# Reading a minibinder's interface with RPAP2

A lone tryptophan reaches from a loop of the target to sit beside a long helix striped with hydrophobic and charged side chains. This is our site on the RNA polymerase II subunit B1 CTD phosphatase RPAP2 homolog from Microchiroptera, and facing it is a 63-residue helical minibinder. Every structure and binding outcome here is computed, and none is measured.

Target: MAESARLPSTRQKSRDSRASRKAAGTKQTSTLKQEDASKRKAELEEIVRRKIKFERKALHIVEQLLEENITEEFLKECGKFITPAHYSDVVDERSIIKLCGYPLCHNKLGIVPKQKYKISTKTNKVYDITERKCFCSNFCYKASKFFEAQIPKSPVWVREEERHPDFQLLQEGQRYG

Starting binder: QRRRRPRLKLRFARFLISLIREFSGEFGDEDLVEVIMEIIKEFFKDDDELLRLFQRAFKEFFQ

Folding the sequences together gives this model.
């Protein structure tokens, strides 16, 4: 029996294939069940391969963004192929190696506080400083959050079918602009 | 840099486990793991540490 030569993968012929396929009839002969199962197995293999391909690319980008000489153009290009969770990994990994979490920043971090929370006696509130402590300055913290907010939350394996954002980067001196 | 990041490797292993769980029941679990391992070997053929990590993670999924 020919494997992939019979029918194309699900990603080429249908925009809503999973919902549509579930609505299909339920009465089938054993021969039809074998062909349907074979088609489903091939579809699952294609889906799994695609997901692994793009997740591998995203993690490679996380590694690349740990370098010290990241350009604005490279950071914007990377944003097309990662999620906010991947970007959070970049910030965390940079802080572990004592670099400012913002990829465009060359500054090293000093002593990083171990505590996750800071108590203010002026406001009687507890503040979570987990994210801020990864950055050398308030500007880098804000610039990093500004970039992160523009990263699509959609899975990396669907980005080729979506319009990429026109990423903007916060410039020093544009604090509230 | 040539240094490997153990935490990133672990994150990728967790991602692969999540794929197995997502498709568990639609695809025979042994067949699914076999497909994933073939793809991983293709993409990561030069990283024996990562491959051993994935094999350990998949062993936990089976038993």
């Amino acid at each position: 029996m020919a494997e992939s030569a019979r029918l194309p993968s699900t990603r080429q012929k249908s925009r809503d294939s999973r919902a549509s396929r579930k609505a299909a009839g339920t009465k089938q002969t054993s021969t039809l069940k074998q062909e349907d199962a074979s088609k489903r197995k091939a579809e699952l293999e294609e889906i799994v391969r695609r997901k692994i391909k793009f997740e591998r690319k995203a993690l490679h980008i996380v590694e690349q963004l740990l370098e010290e000489n990241i350009t604005e153009e490279f950071l914007k290009e990377c944003g097309k192929f990662i999620t906010p969770a991947h970007y959070s990994d970049v910030v965390d990994e940079r802080s572990i190696i004592k670099l400012c979490g913002y990829p465009l920043c060359h500054n090293k971090l000093g002593i990083v506080p171990k505590q996750k929370y800071k108590i203010s006696t002026k406001t009687n509130k507890v503040y979570d400083i987990t994210e801020r402590k990864c950055f050398c300055s308030n500007f880098c913290y804000k610039a990093s959050k500004f970039f992160e907010a523009q990263i699509p939350k959609s899975p990396v394996w669907v980005r080729e079918e979506e319009r990429h954002p026109d990423f903007q980067l916060l410039q020093e001196g544009q604090r509230y602009g | 840099q040539r240094r490997r990041r153990p935490r990133l490797k672990l994150r990728f292993a967790r991602f692969l486990i999540s794929l197995i769980r997502e498709f568990s029941g639609e695809f025979g679990d042994e067949d699914l793991v076999e497909v994933i391992m073939e793809i991983i070997k293709e993409f990561f053929k030069d990283d024996d540490e990562l491959l051993r990590l994935f094999q350990r993670a998949f062993k936990e999924f089976f038993q």

The tryptophan is target W157. Each round mutates the binder and compares the result with the parent sequence, the best design so far.

## Round 1

Binder R11, in helix 1, rests on target L59 and forms a salt bridge with target D89. What is the binding verdict on R11K?

Prediction: Indifferent, with no real change. The parent sequence stays.

Lysine gives up L59 but still pairs with D89, which suggests that either positive side chain can serve here.

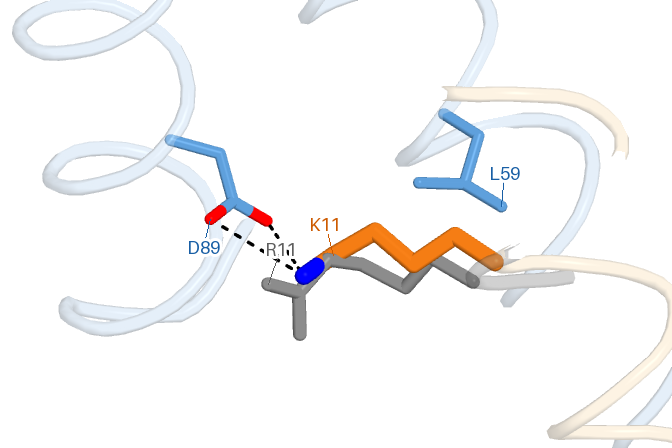
R11K near target L59 and D89, with the old side chain in gray, the new one in orange and target residues in blue. These views use one predicted model apiece and draw its polar contacts as dashes; a bond that most other predictions lack is treated as absent in the text.

## Round 2

Binder L8, in helix 1, lies against target V62 and E63. Which bin does L8N belong in: stronger binder, weaker binder or no change?

Prediction: No change, so we keep the parent sequence.

Asparagine moves over to target L59 and hydrogen-bonds to its backbone, while binder R11 gains a salt bridge with target E93. These polar contacts may offset the lost packing.

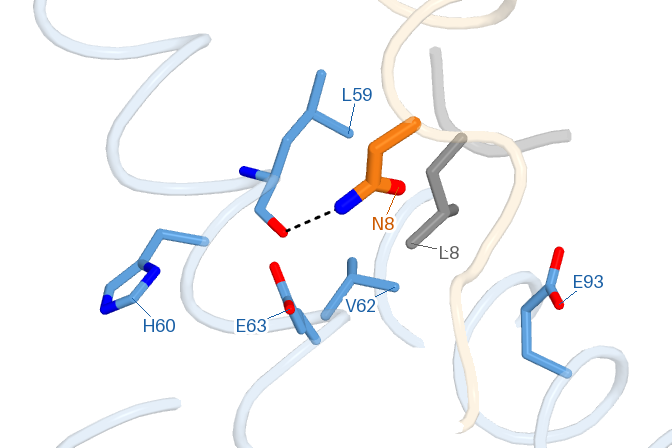
L8N among target L59, V62 and E63.

## Round 3

Besides L8 on target V62 and E63, consider binder E22, paired with target K51, and binder I39, which presses from helix 2 onto target V48, R49 and I52. What happens to binding with L8K/E22A/I39Q?

Prediction: Binding probably deteriorates sharply, and the variant is dropped.

K8 pairs with E63, A22 has no lasting contact, and Q39 slides toward target E45, keeping only V48 of its old partners. A polar amide on a hydrophobic patch and the lost K51 salt bridge are both plausible costs, but we cannot separate them.

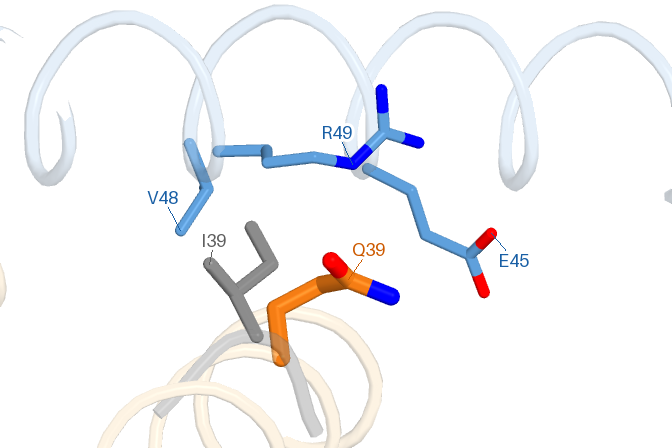
I39Q near target E45, V48 and R49, with the old binder overlaid on the new pose.

## Round 4

Binder L19, in helix 1, nestles against target K51 and I52. After L19A, does the binder attach better than before?

Prediction: No, it attaches far less well. The parent sequence stands.

Alanine no longer holds either residue. With just one mutation, the cause is easier to assign: leucine probably covers I52 and the hydrocarbon stem of K51, and a methyl group is too short for that job.

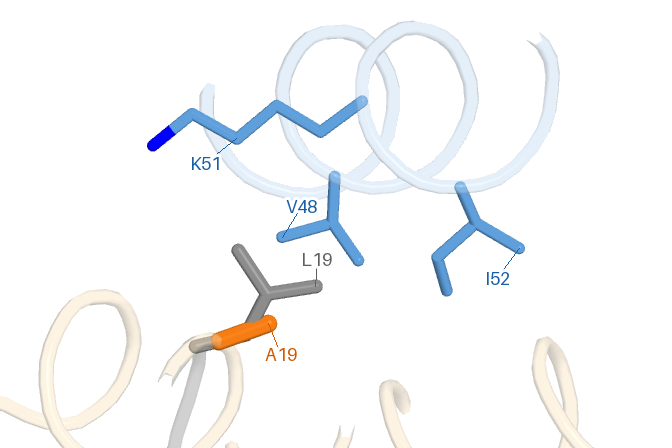
L19A facing target V48, K51 and I52.

## Round 5

Binder L8 contacts target V62 and E63, L19 contacts target K51 and I52, and I36, in helix 2, only grazes target V48 and I52. Does L8K/L19V/I36D enhance binding?

Prediction: No, it greatly reduces binding and is discarded.

The complex has no reliable modelled arrangement, so we cannot read new contacts. Shortening position 19 could hurt, as with alanine, and aspartate at 36 could disturb the binder's hydrophobic interior.

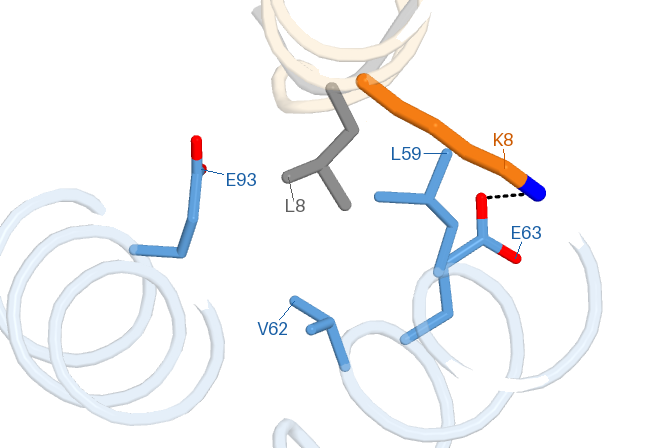
L8K with target L59, V62, E63 and E93.

## Round 6

Binder Q1 brushes target E67, L8 sits on target V62 and E63, and E42, in helix 2, pairs with target R49. What is the verdict on Q1N/L8K/E42A?

Prediction: Unfavorable, with weaker binding. We keep the parent sequence.

N1 skims target I97, and K8 leans on target L59 while pairing with E63. A42 cannot replace the salt bridge to R49, a possible cause of the decline. However, L8K is never tested alone, so it may share the blame.

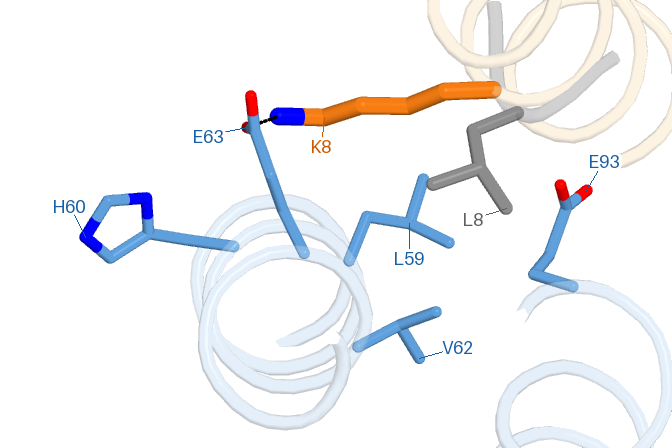
L8K beside target L59, V62 and E63.

## Round 7

Binder L19 covers target K51 and I52, I39 covers target V48, R49 and I52, and L32 has no persistent target contact. Is L19E/L32W/I39E a stronger binder, a weaker one or no different?

Prediction: A much weaker binder, which is not carried forward.

The new contacts look attractive: E19 pairs with K51, E39 pairs with target R56, and W32 rests on target E45. Yet binder E22 loses its own bridge to K51, and two carboxylates now crowd the hydrophobic patch around I52. Shedding water from those charges may cost more than the salt bridges repay.

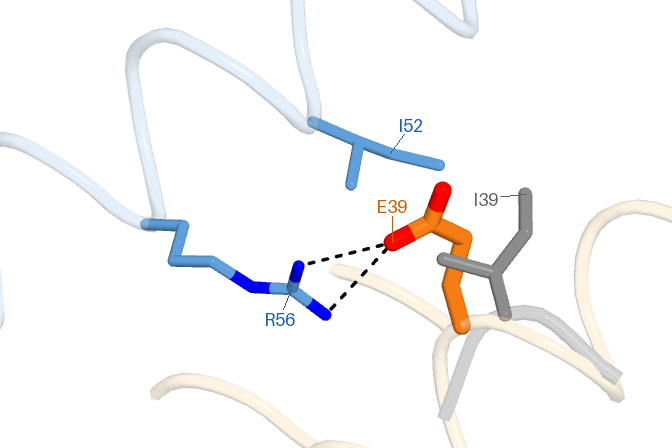
I39E near target I52 and R56, with the old binder overlaid on the new pose.

## Round 8

Binder I39 sits over target V48, R49 and I52. What happens to binding when I39V removes one methyl group?

Prediction: Binding probably improves, and this becomes the parent sequence.

Valine keeps the same partners, while binder V35 gains target V48 and binder F43 gains target R49. A smaller side chain that remains hydrophobic, unlike the earlier glutamine and glutamate, may let helix 2 settle more snugly.

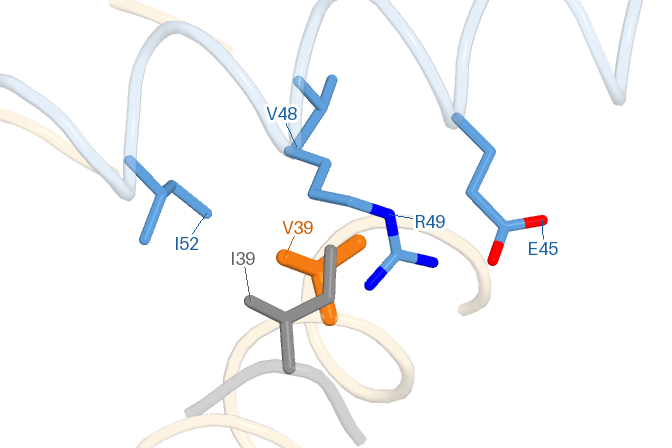
I39V against target V48, R49 and I52.

## Round 9

In the current parent sequence, binder F27 reaches from a loop to target R40 and L44. Does F27L make the binder attach better?

Prediction: No, it attaches about as before, and the mutation is not kept.

Leucine holds L44 and trades R40 for target K41. The aromatic ring appears dispensable when another hydrophobic group covers L44.

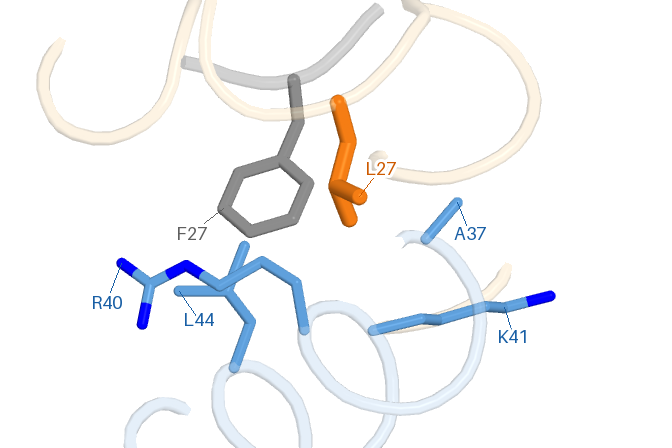
F27L near target R40, K41 and L44.

## Round 10

Binder R4, in the N-terminal loop, lies on target L66, and L19 on target K51 and I52. Binder F43, in helix 2, spans target R49, I52, K53 and R56. Does R4G/L19K/F43L enhance binding?

Prediction: No, it reduces binding. The parent sequence is unchanged.

The binder shifts position. G4 loses contact, K19 merely brushes target W157, and L43 keeps its predecessor's partners except R49. Binder F15 also lets go of K51 and I52. Losing L19 is a reasonable suspect given round 4, though not isolated here.

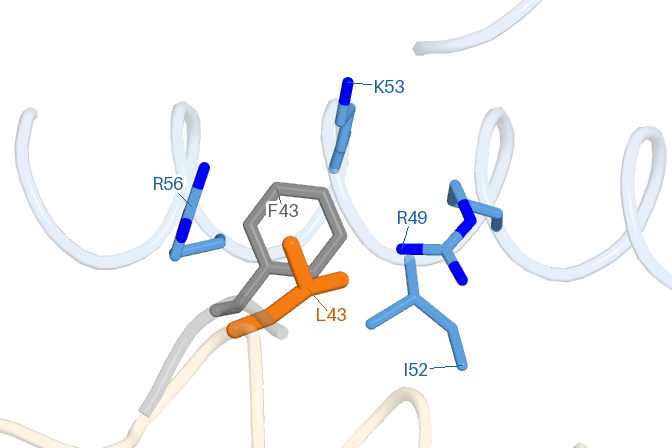
F43L among target R49, I52, K53 and R56.

## Round 11

Binder R3 grazes target I97, R4 rests on target L66, and L16, in helix 1, touches target I52. What is the verdict on R3V/R4M/L16M?

Prediction: Indifferent, with binding essentially level. We stay with the parent sequence.

V3 and M4 only skim target E63, and M16 has no stable target contact. Binder R7 gains a salt bridge with target D92. Either the lost contacts matter little, or that bridge compensates.

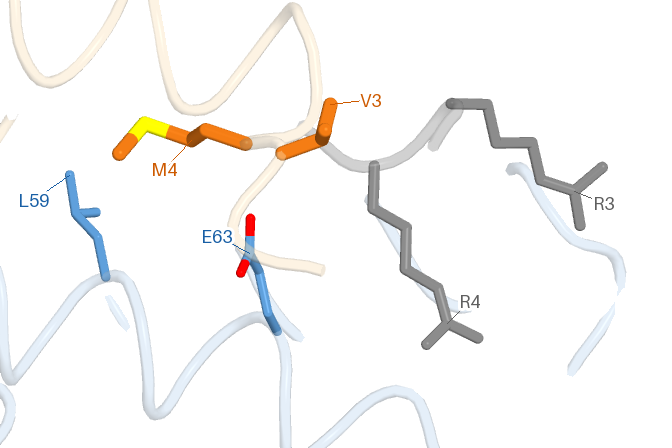
R4M/R3V near target L59 and E63, with the old binder overlaid on the new pose.

## Round 12

Back to binder F27, on target R40 and L44. Where does F27I fall: stronger, weaker or unchanged?

Prediction: Unchanged, and the parent sequence keeps phenylalanine.

Isoleucine retains both partners and adds target K41. As with leucine, binder L32 and V35 lose touch with L44. This position seems to accept several hydrophobic shapes.

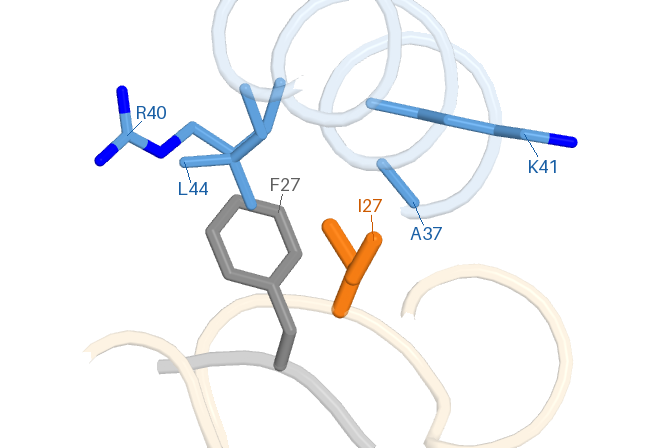
F27I beside target R40, K41 and L44.

## Round 13

Binder R4 contacts target L66, while E38 in helix 2 and F61 in helix 3 make no lasting target contact. What happens to binding with R4L/E38N/F61N?

Prediction: Binding probably improves. All three mutations enter the parent sequence.

L4 settles on target L59 and H60, and neighboring binder R5 gains a backbone hydrogen bond with target E63. Binder D31 also pairs with target K41. Leucine may anchor the loop, but N38 and N61, though still off the interface, could act through the fold, so no single mutation earns the credit.

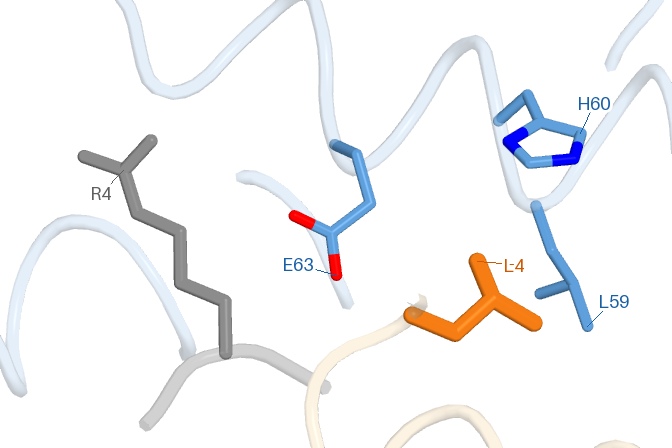
R4L near target L59, H60 and E63, with the old binder overlaid on the new pose.

## Round 14

Binder F12, in helix 1, now spreads across target I52, E55 and L59. Does the binder attach better after F12L?

Prediction: No, about as before. The parent sequence remains.

Leucine keeps only L59, but binder I40 picks up I52 and binder E26 gains a backbone hydrogen bond with target R40. These adjustments may make up for the missing ring.

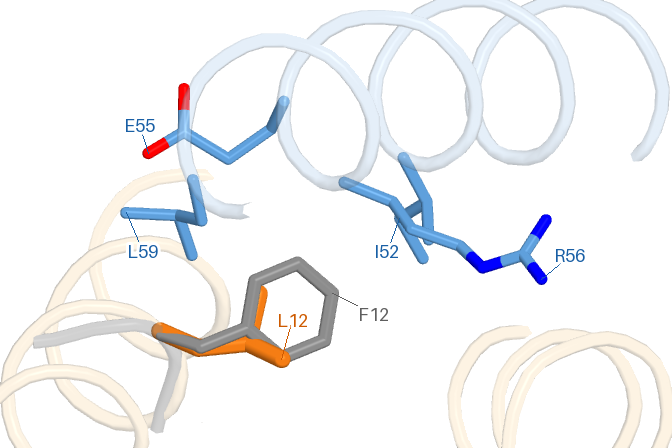
F12L facing target I52, E55 and L59.

## Round 15

Binder L4 lies on target L59 and H60, and F27 on target R40 and L44. Binder F15, in helix 1, contacts target K51, I52, E55 and W157. Does L4A/F15L/F27L enhance binding?

Prediction: No, it reduces binding substantially and is set aside.

A4 moves to target E93, and binder R5 loses its hold on target E63. L15 keeps E55 and W157 but misses K51 and I52, while L27 touches target K41 and L44. Since F27L alone was neutral in an earlier parent sequence, suspicion falls on the smaller side chains at 4 and 15.

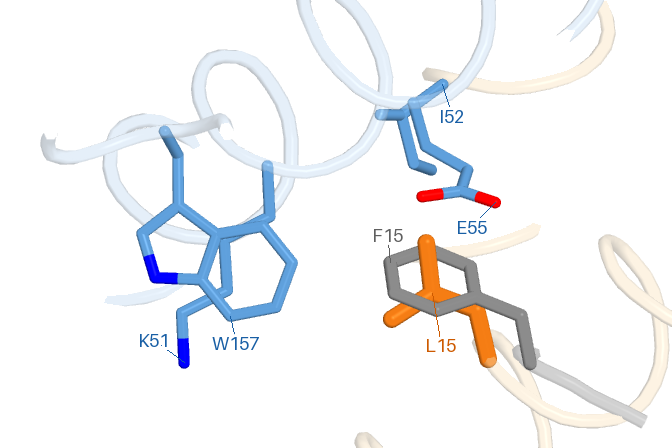
F15L among target K51, I52, E55 and W157.

## Round 16

Binder L4 touches target L59 and H60, and F12 covers target I52, E55 and L59. Binder R5 rests on target E63 and L66, with a backbone hydrogen bond involving E63 and a salt bridge to target E93. What is the verdict on L4N/R5K/F12R?

Prediction: Strongly unfavorable, with much weaker binding. The parent sequence holds.

N4 loses contact, K5 keeps the packing but neither polar link, and R12 retains only L59. Leucine at 12 kept only L59 too, without a predicted penalty, so the loosened loop or arginine's charge is a likelier explanation.

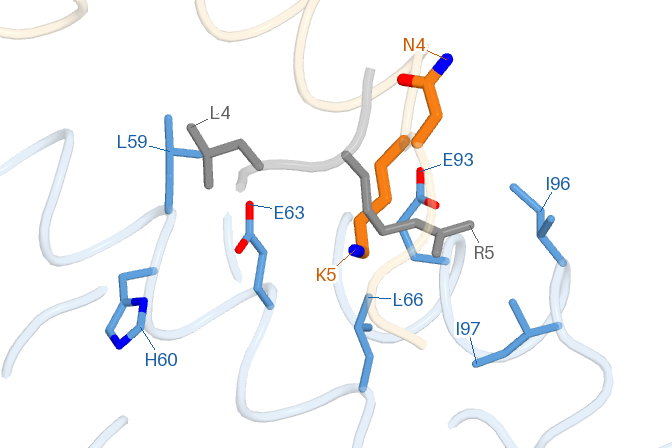
R5K/L4N near target L59, H60, E63, L66 and E93.

## Round 17

Binder E26, in helix 1, has no steady target partner in the parent sequence. Is E26D a stronger binder, a weaker one or no different?

Prediction: No different, so glutamate stays.

Aspartate just brushes target R40. Shortening an acid at the edge of the interface probably leaves little to gain or lose.

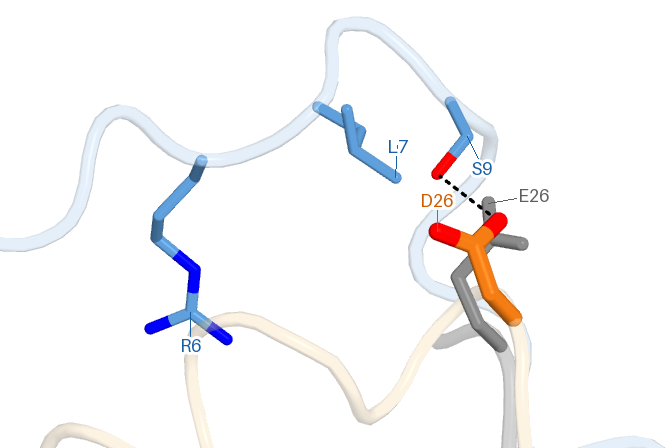
E26D with target R6, L7 and S9.

## What the target asks of a binder

The best design comes from round 13 and carries R4L/E38N/I39V/F61N. It is predicted to bind far better than the start, with a confidently modelled interface.

Final binder: QRRLRPRLKLRFARFLISLIREFSGEFGDEDLVEVIMNVIKEFFKDDDELLRLFQRAFKENFQ

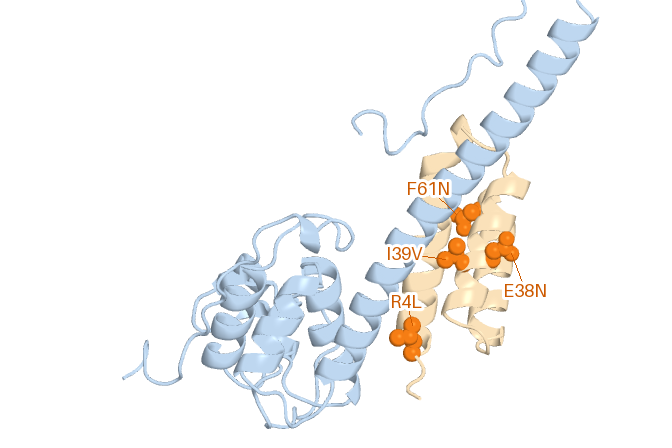
The final complex, with the target in pale blue, the binder in pale orange and side chains that differ from the start as orange spheres.

The predictions favor hydrophobic cover over target V48, I52 and the stem of K51. The clearest evidence is for leucine over alanine at binder position 19 and valine over isoleucine at 39. Binder F15, beside target W157, and F43 complete this patch and look worth keeping, although neither is tested alone.

Around that center, the favored design places binder L4 on target L59 and H60, with R5 holding target E63 and E93. A positive residue at binder 11 meets target D89, while binder E22, D31 and E42 meet target K51, K41 and R49. There is predicted latitude for asparagine at binder 8, leucine at 12, leucine or isoleucine at 27, and aspartate at 26.

Avoid shrinking binder L19. On the less direct evidence of combined mutations, also avoid polar or charged residues at 19 and 39, removing the flanking salt bridges, and loosening the loop at 4 and 5. In these models, new salt bridges do not make up for lost hydrophobic packing around target I52.